# Shaping an antibody Fv against a PadR family regulator

The target is a PadR family transcriptional regulator from Actinomycetota: MSRASVVLAALSGDPTSTSDLYDRVGYGTLVRVGLVAYEAFRAELVSLSDAGLAEGETPDDGPTMWRLREAPASSDDA

The starting binder is an antibody Fv, made of a VH and a VL domain: VH: QVQLVQSGAEVKKPGASVKVSCKASGYIFTNNYSHWVRQAPGQGLEWMGRIVTNNGNTKYAPRLQDRVTMTRDTSTSTVYMELSSLRSEDTAVYYCARGYSSLTPMKYWGQGTTVTVSS VL: DVVMTQSPLSLPVTLGQPASISCKSSQSVLDSEGIAYLNWFQQRPGQSPRRLIYEASLRSSGVPDRFSGSGSGTDFTLKISRVEAEDVGVYYCMQNLRTPYTFGQGTRLEIK

Structure prediction before any mutation:
């Protein structure tokens, strides 16, 4: 059970704020994976976004919204 | 091992157009932000614009918006930048740079394409 | 346009000593949540740029921990704790809060 898998499991196709994702994961799970610090939780989201597994967008006048990025289709073509 | 491979060097006359390609290989996500950045000889970096590969949405630097067009071919993981009405000041190395998120831009860079505009 | 101003433009450093590069923006590059849209790139001689830092302080994968970024608002700093020969090159800051994205002029780091 990794930090990444816990945060990915909270994501969906619906754009969701950092605070709502934090609440969705829940305190007990956040303690278990070491993400209780809000900045650490957000850093995990940013890391997933940089890896192409999540997408984060910040509107002009609102919080950053996160969603699950669809994994690319596996290609057997060389 | 994501690699961005750009098309080869170009020599153009003023008034012509150039189209540079940038193909991703390795592990590829179709949803990414592909940027073009140029560097005139001995100068710094200038952002030209970017295209979102999923939907083709573009944003261009206002200085270039009347002359630049960015397109993509998702089936080949290739993006294109076309610059028209070339002038001598367009002589530069043109880089593509890609990132998966607008928050974490330009994670991967191509090798650069030299475009020389001379009479 | 957000103007990014780097100093110094030329930075000779003794091998093994620290280096510090300043980047100042003409307007805040923080979003409404206080996140800095500030990046640092390294361009070694004859090479493409390489991203070192994003969000002012987060290191890209594979970047040694001797590189660190700090700052907020309009004032940002890149530090190299102990300069190595491979660190020779030009360093650029870039903001990505507002289009057009804009780079600083670059700081040329040389071993003296």
């Amino acid at each position: 059970m990794s930090r990444a898998s816990v945060v990915l499991a909270a994501l969906s196709g619906d754009p969701t704020s950092t605070s709502d994702l934090y609440d969705r994961v829940g305190y007990g799970t956040l303690v278990r994976v070491g993400l209780v610090a809000y900045e650490a939780f957000r850093a995990e989201l940013v890391s997933l976004s940089d890896a192409g597994l999540a997408e984060g967008e910040t509107p002009d006048d609102g919080p950053t919204m996160w969603r699950l990025r669809e994994a690319p289709a596996s290609s057997d073509d060389a | 091992q994501v690699q961005l491979v750009q098309s080869g060097a170009e020599v153009k006359k003023p008034g012509a157009s150039v189209k540079v390609s940038c193909k991703a290989s390795g592990y590829i996500f179709t949803n990414n932000y592909s940027h073009w950045v140029r560097q005139a000889p001995g100068q710094g970096l200038e952002w030209m614009g970017r295209i979102v590969t999923n939907n083709g949405n573009t944003k261009y630097a206002p200085r270039l918006q009347d002359r630049v067009t960015m397109t993509r071919d998702t089936s080949t993981s290739t993006v294109y930048m076309e610059l028209s009405s070339l002038r001598s000041e367009d002589t530069a190395v043109y880089y593509c740079a890609r990132g998966y998120s607008s928050l974490t831009p330009m994670k991967y860079w191509g090798q650069g394409t030299t475009v020389t505009v001379s009479s | 346009d957000v103007v990014m101003t780097q100093s110094p433009l030329s930075l000779p450093v003794t091998l093994g000593q620290p280096a510090s590069i300043s980047c100042k923006s003409s307007q805040s590059v923080l979003d409404s949540e206080g996140i800095a849209y500030l990046n640092w790139f390294q361009q070694r001689p004859g090479q493409s740029p390489r991203r070192l830092i994003y969000e002012a302080s987060l290191r890209s994968s594979g970047v040694p921990d001797r590189f660190s970024g700090s700052g907020s608002g309009t004032d940002f700093t890149l530090k190299i704790s102990r300069v190595e020969a491979e660190d020779v090159g030009v360093y650029y800051c870039m903001q990505n809060l507002r289009t057009p994205y804009t780079f600083g002029q670059g700081t040329r780091l040389e071993i003296k």

Residues are numbered sequentially along each chain, not by an antibody numbering scheme. Every structure and outcome here is computed rather than measured, with each effect judged by comparing predicted interfaces.

The site on the target begins with a helix bearing Arg42, Val46, Ser49 and Asp50. It continues across strands carrying Glu55, Gly56 and Trp66, includes the loop between them (Thr58 to Thr64), and ends in a loop running from Arg69 to Ser74. In the starting model, CDR-H1 lies along this last loop, while CDR-H3 spans the helix and strands. VL meets the helix near target Arg42 and reaches the loop around target Thr64.

Each mutant is built on the best design so far, called the current lead, and is compared with it.

## 1. VH Leu103→Tyr

VH Leu103→Tyr probably makes a worse binder than the starting design, by the prediction. The leucine, in CDR-H3, rests against target Gly56 and Trp66. Glycine has no side chain, so it leaves room for a nonpolar group to approach the strand closely. The longer, flatter tyrosine may fit that space poorly, although the mutant yields no reliable model of the complex to confirm this. The starting design remains the current lead.

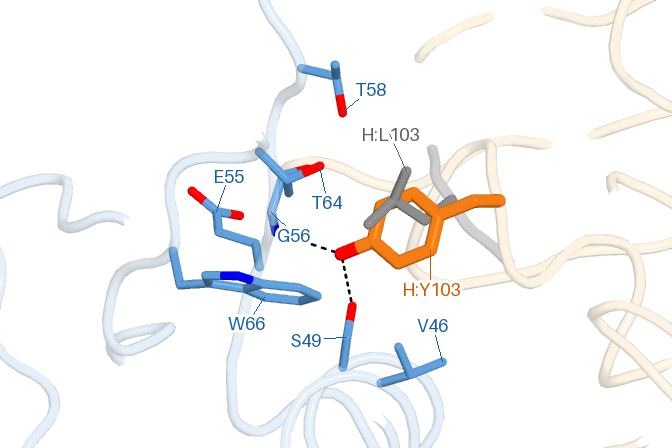
VH Leu103→Tyr near target Gly56 and Trp66, with the old side chain in gray, the new one in orange and target residues in blue. Only one of the repeated predictions is pictured each time, with dashes for its possible hydrogen bonds; the text follows the consensus of the predictions, so the two can differ.

## 2. VH Leu103→His

Consider VH Leu103→His, which is predicted to weaken binding. Histidine still lies against target Gly56 but loses Trp66. Elsewhere, VH Ser101 no longer packs against target Ser49, nor VL Asp31 against target Thr58. A polar ring seems a poor substitute for leucine's branched hydrocarbon beside the tryptophan, and leucine stays.

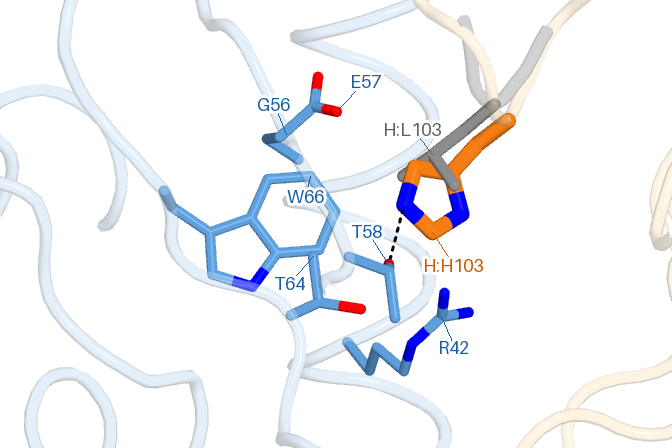
VH Leu103→His, shown with target Gly56, Thr58 and Trp66.

## 3. VH Ser101→Arg and VL Glu33→Tyr

When VH Ser101→Arg and VL Glu33→Tyr are put into the binder, predicted affinity falls sharply. The small CDR-H3 serine sits against target Ser49 and hydrogen-bonds to it. The CDR-L1 glutamate leans on target Pro63 and hydrogen-bonds to the backbone and side chain of target Thr64.

The mutant cannot be placed on the target with confidence. Both replacements add bulk where close polar contacts had formed, so either could be responsible. Neither is kept.

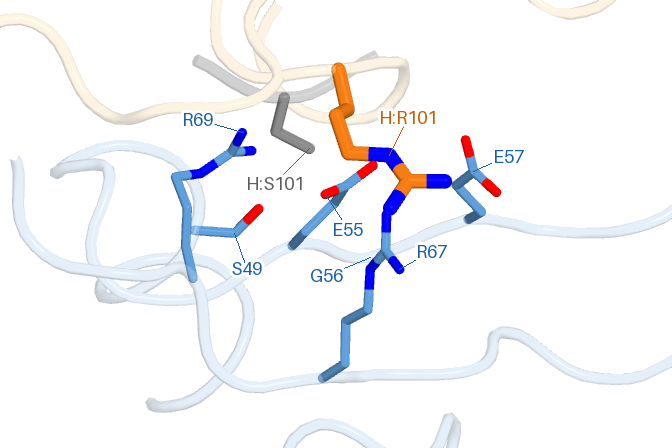
VH Ser101→Arg, laid onto the earlier design's pose, near target Ser49, Glu55 and Gly56.

## 4. VH Tyr27→Phe

According to the prediction, the VH Tyr27→Phe mutant binds better than the current lead. This CDR-H1 replacement removes only a hydroxyl group. Tyrosine rests on target Pro72, whereas phenylalanine makes no lasting contact with the target.

Across the interface, VL Leu58 gains contact with target Ala43. Meanwhile VL Asp31 and VL Tyr37 give up their packing and hydrogen bonding, respectively, with target Thr58, and VL Ser32 loses its hydrogen bond to the target Gly62 backbone. These exchanges do not readily explain the gain. The mutant becomes the current lead.

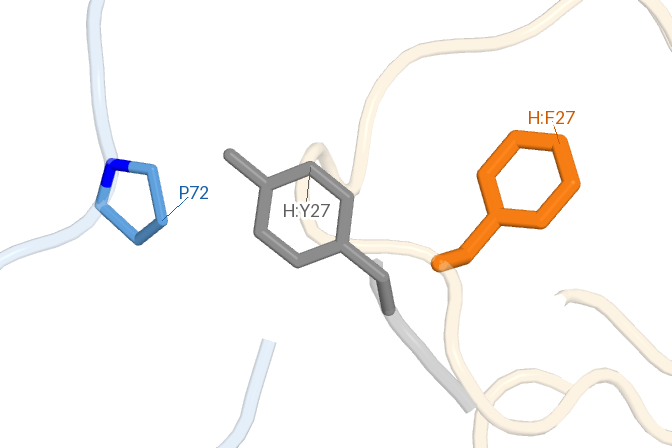
VH Tyr27→Phe, shown with target Pro72.

## 5. VH Leu103→Ile and VH Thr104→Val

The prediction flags VH Leu103→Ile with VH Thr104→Val as a possible large loss of affinity. In the current lead, the leucine touches target Trp66, and the threonine both packs against target Asp50 and hydrogen-bonds to it. No dependable pose emerges for the mutant.

Both replacements preserve size, but isoleucine moves the branch point toward the backbone, and valine exchanges a hydroxyl for a methyl that cannot hydrogen-bond. Altered shape, lost polarity or both may be the cause. The pair is dropped.

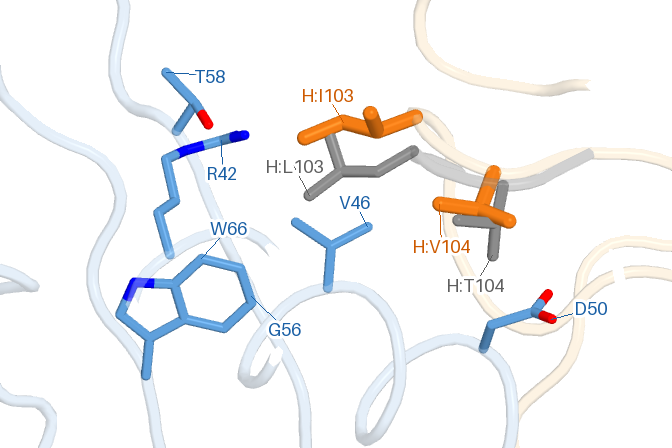
VH Leu103→Ile and VH Thr104→Val, laid onto the earlier design's pose, with target Asp50, Gly56 and Trp66.

## 6. VH Leu103→Asp

Introduced into this binder, VH Leu103→Asp is a large setback for predicted binding. The leucine that lay against target Trp66 becomes a short, charged residue, and the complex can no longer be modelled reliably. A carboxylate is costly to remove from water, and a nonpolar surface offers little in return. That may be why aspartate fares worse here than tyrosine or histidine. Leucine is retained.

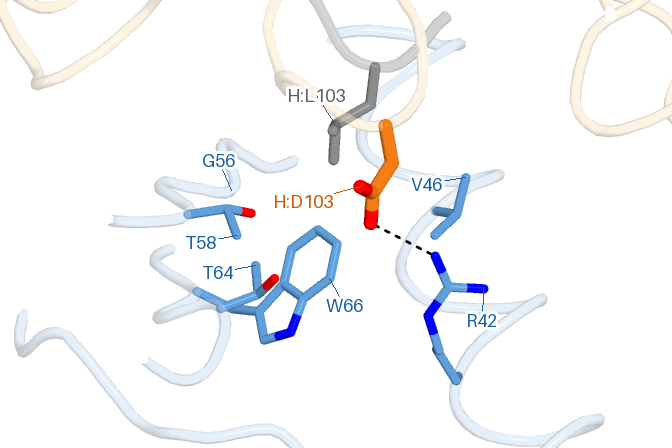
VH Leu103→Asp, shown with target Val46, Gly56 and Trp66.

## 7. VH Ile28→Met and VL Glu55→Gln

VH Ile28→Met with VL Glu55→Gln is expected to make a much worse binder. The CDR-H1 isoleucine only grazes target Pro72, and methionine finds no stable partner. VL Glu55, in CDR-L2, forms a salt bridge with target Arg42 and lies against target Val46. Glutamine keeps the Val46 contact but loses the bridge, and the Fv shifts on the target.

The missing charge is a plausible cause, though this mutant cannot separate the two replacements. Neither goes forward.

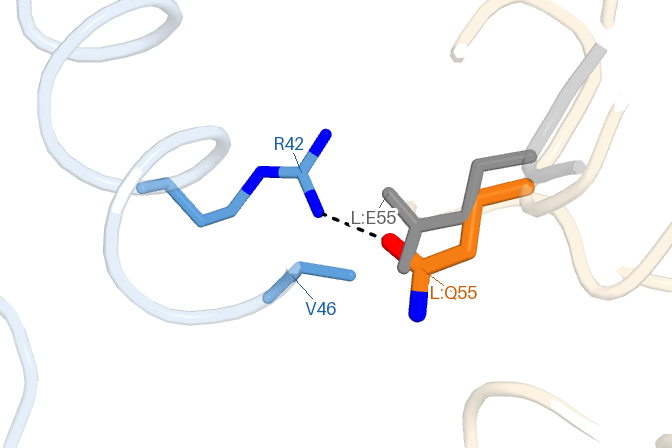
VL Glu55→Gln, shown with target Arg42 and Val46.

## 8. VH Phe29→Ser and VH Asn31→Tyr

Consider VH Phe29→Ser and VH Asn31→Tyr, which together greatly weaken modelled binding. The CDR-H1 phenylalanine nestles among target Gly52, Arg69, Ala71 and Pro72, while serine merely brushes target Arg69 and Glu70.

Tyrosine preserves the asparagine's backbone hydrogen bond to target Arg69 and adds packing and a hydrogen bond with target Glu55. VL Tyr37 also regains its hydrogen bond to target Thr58. One reading is that these gains cannot repay the lost phenylalanine packing, but neither replacement is tested alone. The current lead stands.

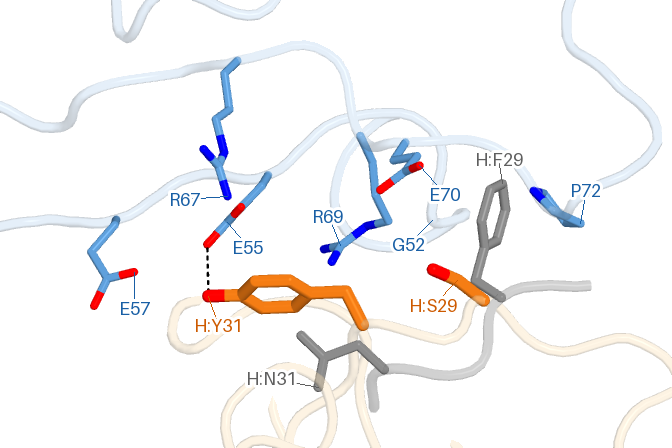
VH Phe29→Ser and VH Asn31→Tyr, shown with target Gly52, Glu55, Arg69 and Pro72.

## 9. VH Asn31→Lys

When VH Asn31→Lys is put into the binder, computed affinity rises. The backbone hydrogen bond to target Arg69 persists, and the long, positive side chain adds a salt bridge with target Glu55. Elsewhere, target Asp50 loses the hydrogen bond between its backbone and VH Lys107, as well as its contact with VL Tyr54. The new charge pair apparently outweighs these losses. VH Lys31 joins VH Phe27 in the current lead.

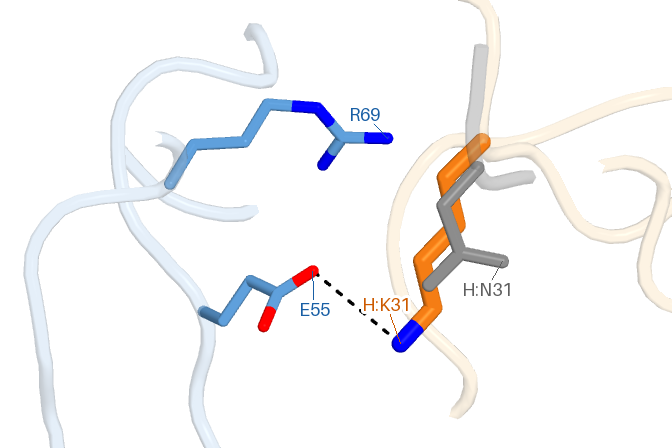
VH Asn31→Lys, shown with target Glu55 and Arg69.

## 10. VH Thr104→Asn

According to the prediction, the VH Thr104→Asn mutant binds far worse than the current lead. Threonine supplies both packing and a hydrogen bond at target Asp50, and with asparagine the binding pose becomes uncertain. Asparagine can also donate hydrogen bonds, but its donor lies farther from the backbone and it lacks threonine's methyl branch. The position therefore seems to need a particular geometry as well as polarity. Threonine stays.

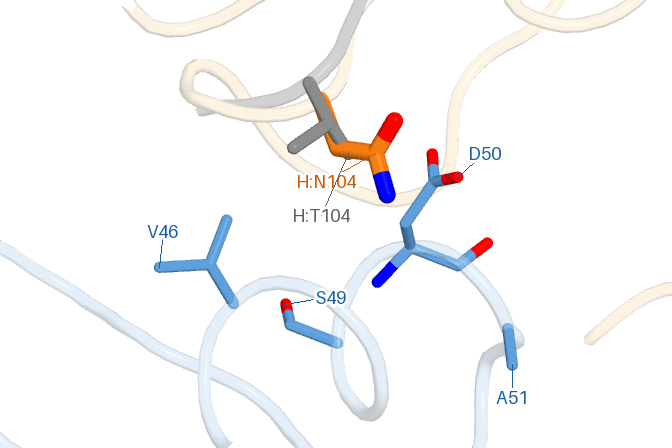
VH Thr104→Asn, laid onto the earlier design's pose, near target Val46, Ser49 and Asp50.

## 11. VL Glu33→His

For VL Glu33→His, the prediction signals a possible loss of affinity. Glutamate holds the target loop through Pro63 and Thr64. Histidine instead lies against target Thr58 and hydrogen-bonds to the backbone of target Pro59 and Gly62. The Fv moves, and VH Leu103 loses touch with target Gly56. The new loop contacts may come at the expense of the wider fit, and the replacement is set aside.

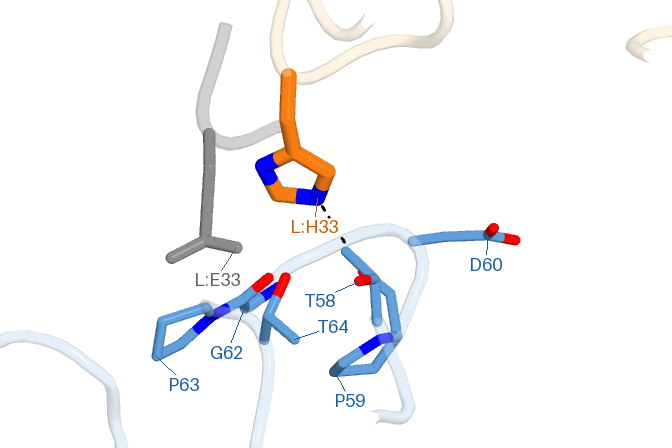
VL Glu33→His, shown with target Thr58, Pro59, Gly62, Pro63 and Thr64.

## 12. VL Tyr37→Lys and VL Thr99→Phe

Introduced together, VL Tyr37→Lys and VL Thr99→Phe improve predicted binding. The CDR-L1 tyrosine only skims target Thr58, and lysine makes no persistent contact. At position 99, in CDR-L3, neither the old nor the new residue steadily engages the target.

The gains appear elsewhere. VH Ile28 settles against target Pro72, VH Lys107 recovers its hydrogen bond to the target Asp50 backbone, and VL Ser32 forms one to the target Pro59 backbone. The benefit seems indirect and cannot be assigned to either replacement. Both enter the current lead.

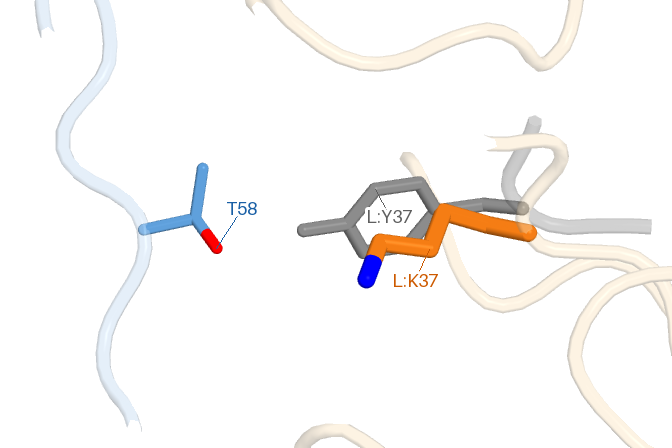
VL Tyr37→Lys, shown with target Thr58.

## 13. VH Ile28→Trp and VL Leu58→Tyr

VH Ile28→Trp with VL Leu58→Tyr is probably a neutral change, going by the prediction. The isoleucine now lies along target Pro72, Ala73 and Ser74, of which tryptophan keeps only Ser74. In CDR-L2, tyrosine touches target Ala43 just as leucine does. VL Ser32 loses its hydrogen bond to the target Pro59 backbone. These edges of the site appear to accommodate larger rings without rewarding them, so the current lead is unchanged.

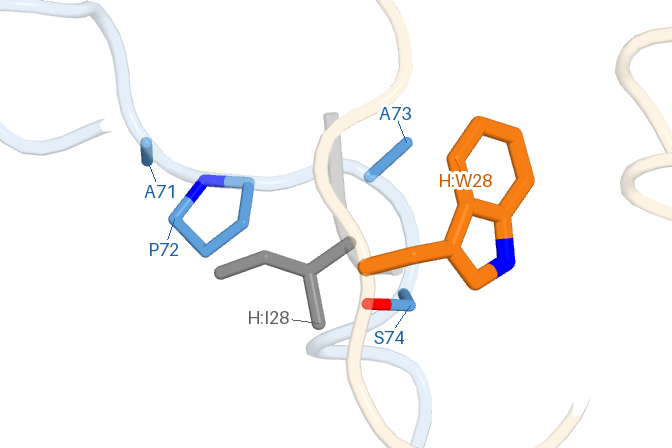
VH Ile28→Trp, shown with target Pro72, Ala73 and Ser74.

## 14. VH Ile28→Met and VH Phe29→Trp

Consider VH Ile28→Met with VH Phe29→Trp, a pair that leaves modelled binding about the same. Methionine gives up the isoleucine's contacts with target Pro72 to Ser74. Tryptophan retains the phenylalanine's packing against target Ala71 and Pro72, though not Gly52 or Arg69. Set beside the serine of mutant 8, this suggests that a large ring at VH position 29 matters more than the contacts of position 28. Neither replacement is adopted.

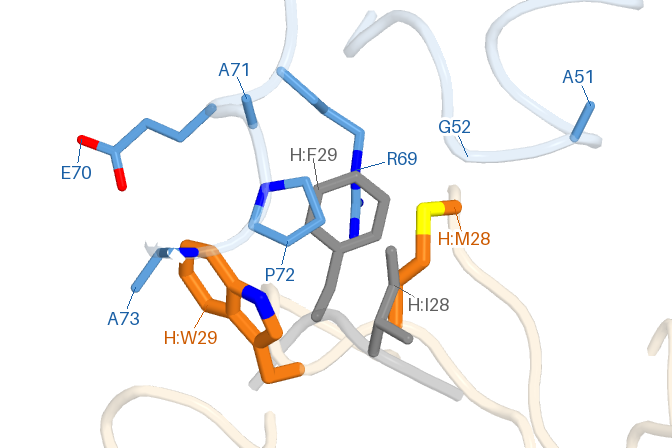
VH Ile28→Met and VH Phe29→Trp, shown with target Gly52, Arg69, Ala71 and Pro72.

## 15. VL Ile35→Leu and VL Glu55→Ile

When VL Ile35→Leu and VL Glu55→Ile are put into the binder, predicted affinity drops steeply. At position 35, in CDR-L1, leucine keeps the contact with target Arg42 and adds target Val46. At position 55, isoleucine still touches Val46 but cannot form the salt bridge to Arg42.

VL Glu33 gains a backbone hydrogen bond to target Arg42, VL Tyr54 meets target Asp50, and VL Leu58 meets target Val46. As in mutant 7, a large loss accompanies removal of the bridge, and the added contacts do not appear to compensate. The pair is discarded.

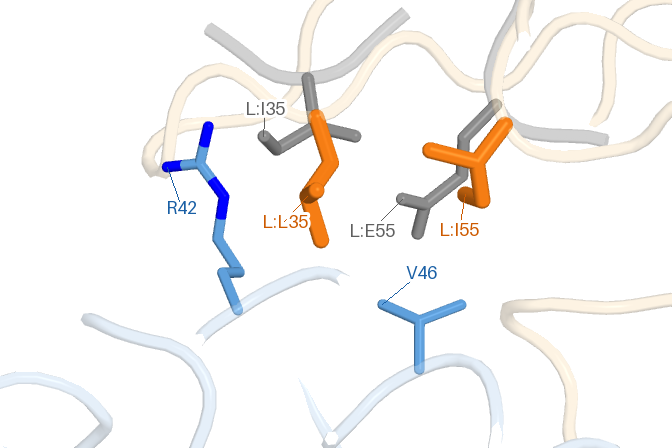
VL Ile35→Leu and VL Glu55→Ile, shown with target Arg42 and Val46.

## 16. VL Glu55→Leu

According to the prediction, the VL Glu55→Leu mutant binds worse than the current lead. Leucine preserves the packing against target Val46 but forfeits the salt bridge with target Arg42. Again VL Tyr54 gains target Asp50 and VL Leu58 gains target Val46.

This single replacement isolates the position and supports the inference that its charge matters. The loss is smaller than in mutants 7 and 15, where the different side chain or the accompanying replacement may add to the cost. Glutamate stays.

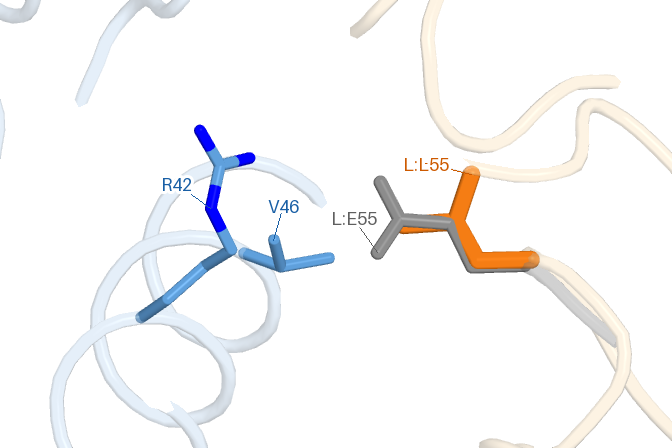
VL Glu55→Leu, shown with target Arg42 and Val46.

## 17. VH Thr104→Lys

The prediction flags VH Thr104→Lys as a possible severe loss of affinity. Lysine trades threonine's hydrogen bond to target Asp50 for a salt bridge, and lies against both Asp50 and target Val46. VH Lys31, Tyr33 and Tyr100 gain contacts with target Arg69, Glu55 and Asp50, respectively. However, packing is lost between VH Phe29 and target Arg69, VL Glu55 and target Val46, and VL Leu58 and target Ala43.

Target Asp50 already pairs with VH Lys107 and VL Arg51, so another long cation may crowd the region. Together with the asparagine result, this suggests that compact threonine fits best, and it is retained.

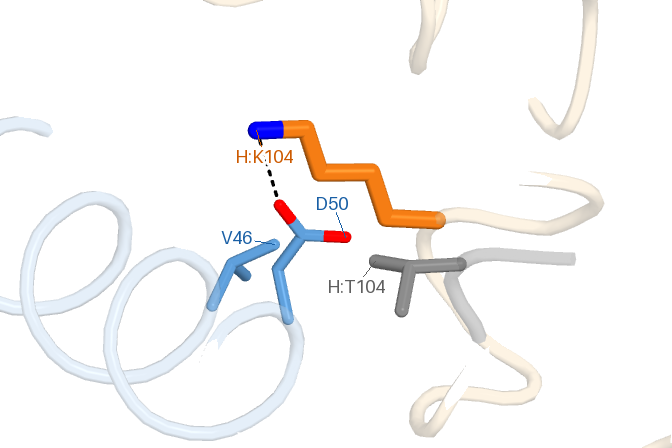
VH Thr104→Lys, shown with target Val46 and Asp50.

## The best design and what the target favors

The best design is mutant 12, which carries VH Tyr27→Phe, VH Asn31→Lys, VL Tyr37→Lys and VL Thr99→Phe. Its interface is modelled with confidence, and it is predicted to bind far better than the starting design.

Its sequence is: VH: QVQLVQSGAEVKKPGASVKVSCKASGFIFTKNYSHWVRQAPGQGLEWMGRIVTNNGNTKYAPRLQDRVTMTRDTSTSTVYMELSSLRSEDTAVYYCARGYSSLTPMKYWGQGTTVTVSS VL: DVVMTQSPLSLPVTLGQPASISCKSSQSVLDSEGIAKLNWFQQRPGQSPRRLIYEASLRSSGVPDRFSGSGSGTDFTLKISRVEAEDVGVYYCMQNLRFPYTFGQGTRLEIK

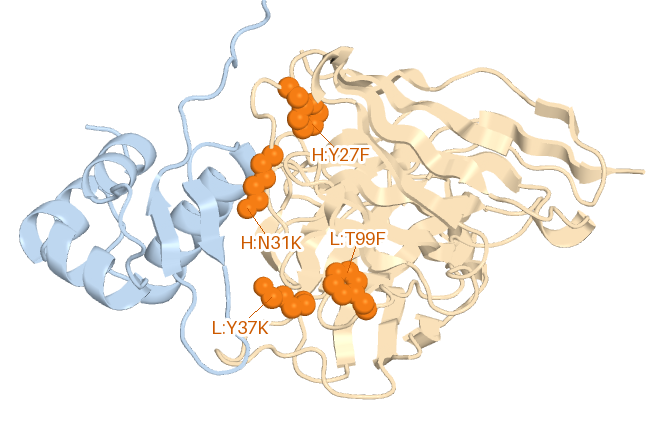
The final complex, with the target in pale blue, the binder in pale orange and the side chains that differ from the start as orange spheres.

At the center of the site, the predictions favor a closely fitted CDR-H3. VH position 103 is best served by leucine against target Gly56 and Trp66, and VH position 104 by threonine at target Asp50, alongside VH Lys107 and VL Arg51. On either side they favor complementary charges: glutamate at VL position 55 for target Arg42, and lysine at VH position 31 for target Glu55.

Along the target's loops, they favor glutamate at VL position 33, hydrogen-bonded to target Thr64. Paired replacements suggest, less firmly, an aromatic ring at VH position 29 and a small polar residue at VH position 101. VH position 28 and VL position 58 appear tolerant. VH Phe27 and the pairing of VL Lys37 with VL Phe99 are favored even without steady target contacts.

The predictions argue against polar rings or a negative charge at VH position 103, longer side chains at VH position 104, and uncharged residues at VL position 55. On this target, a new contact is not expected to help if it displaces one that already fits well.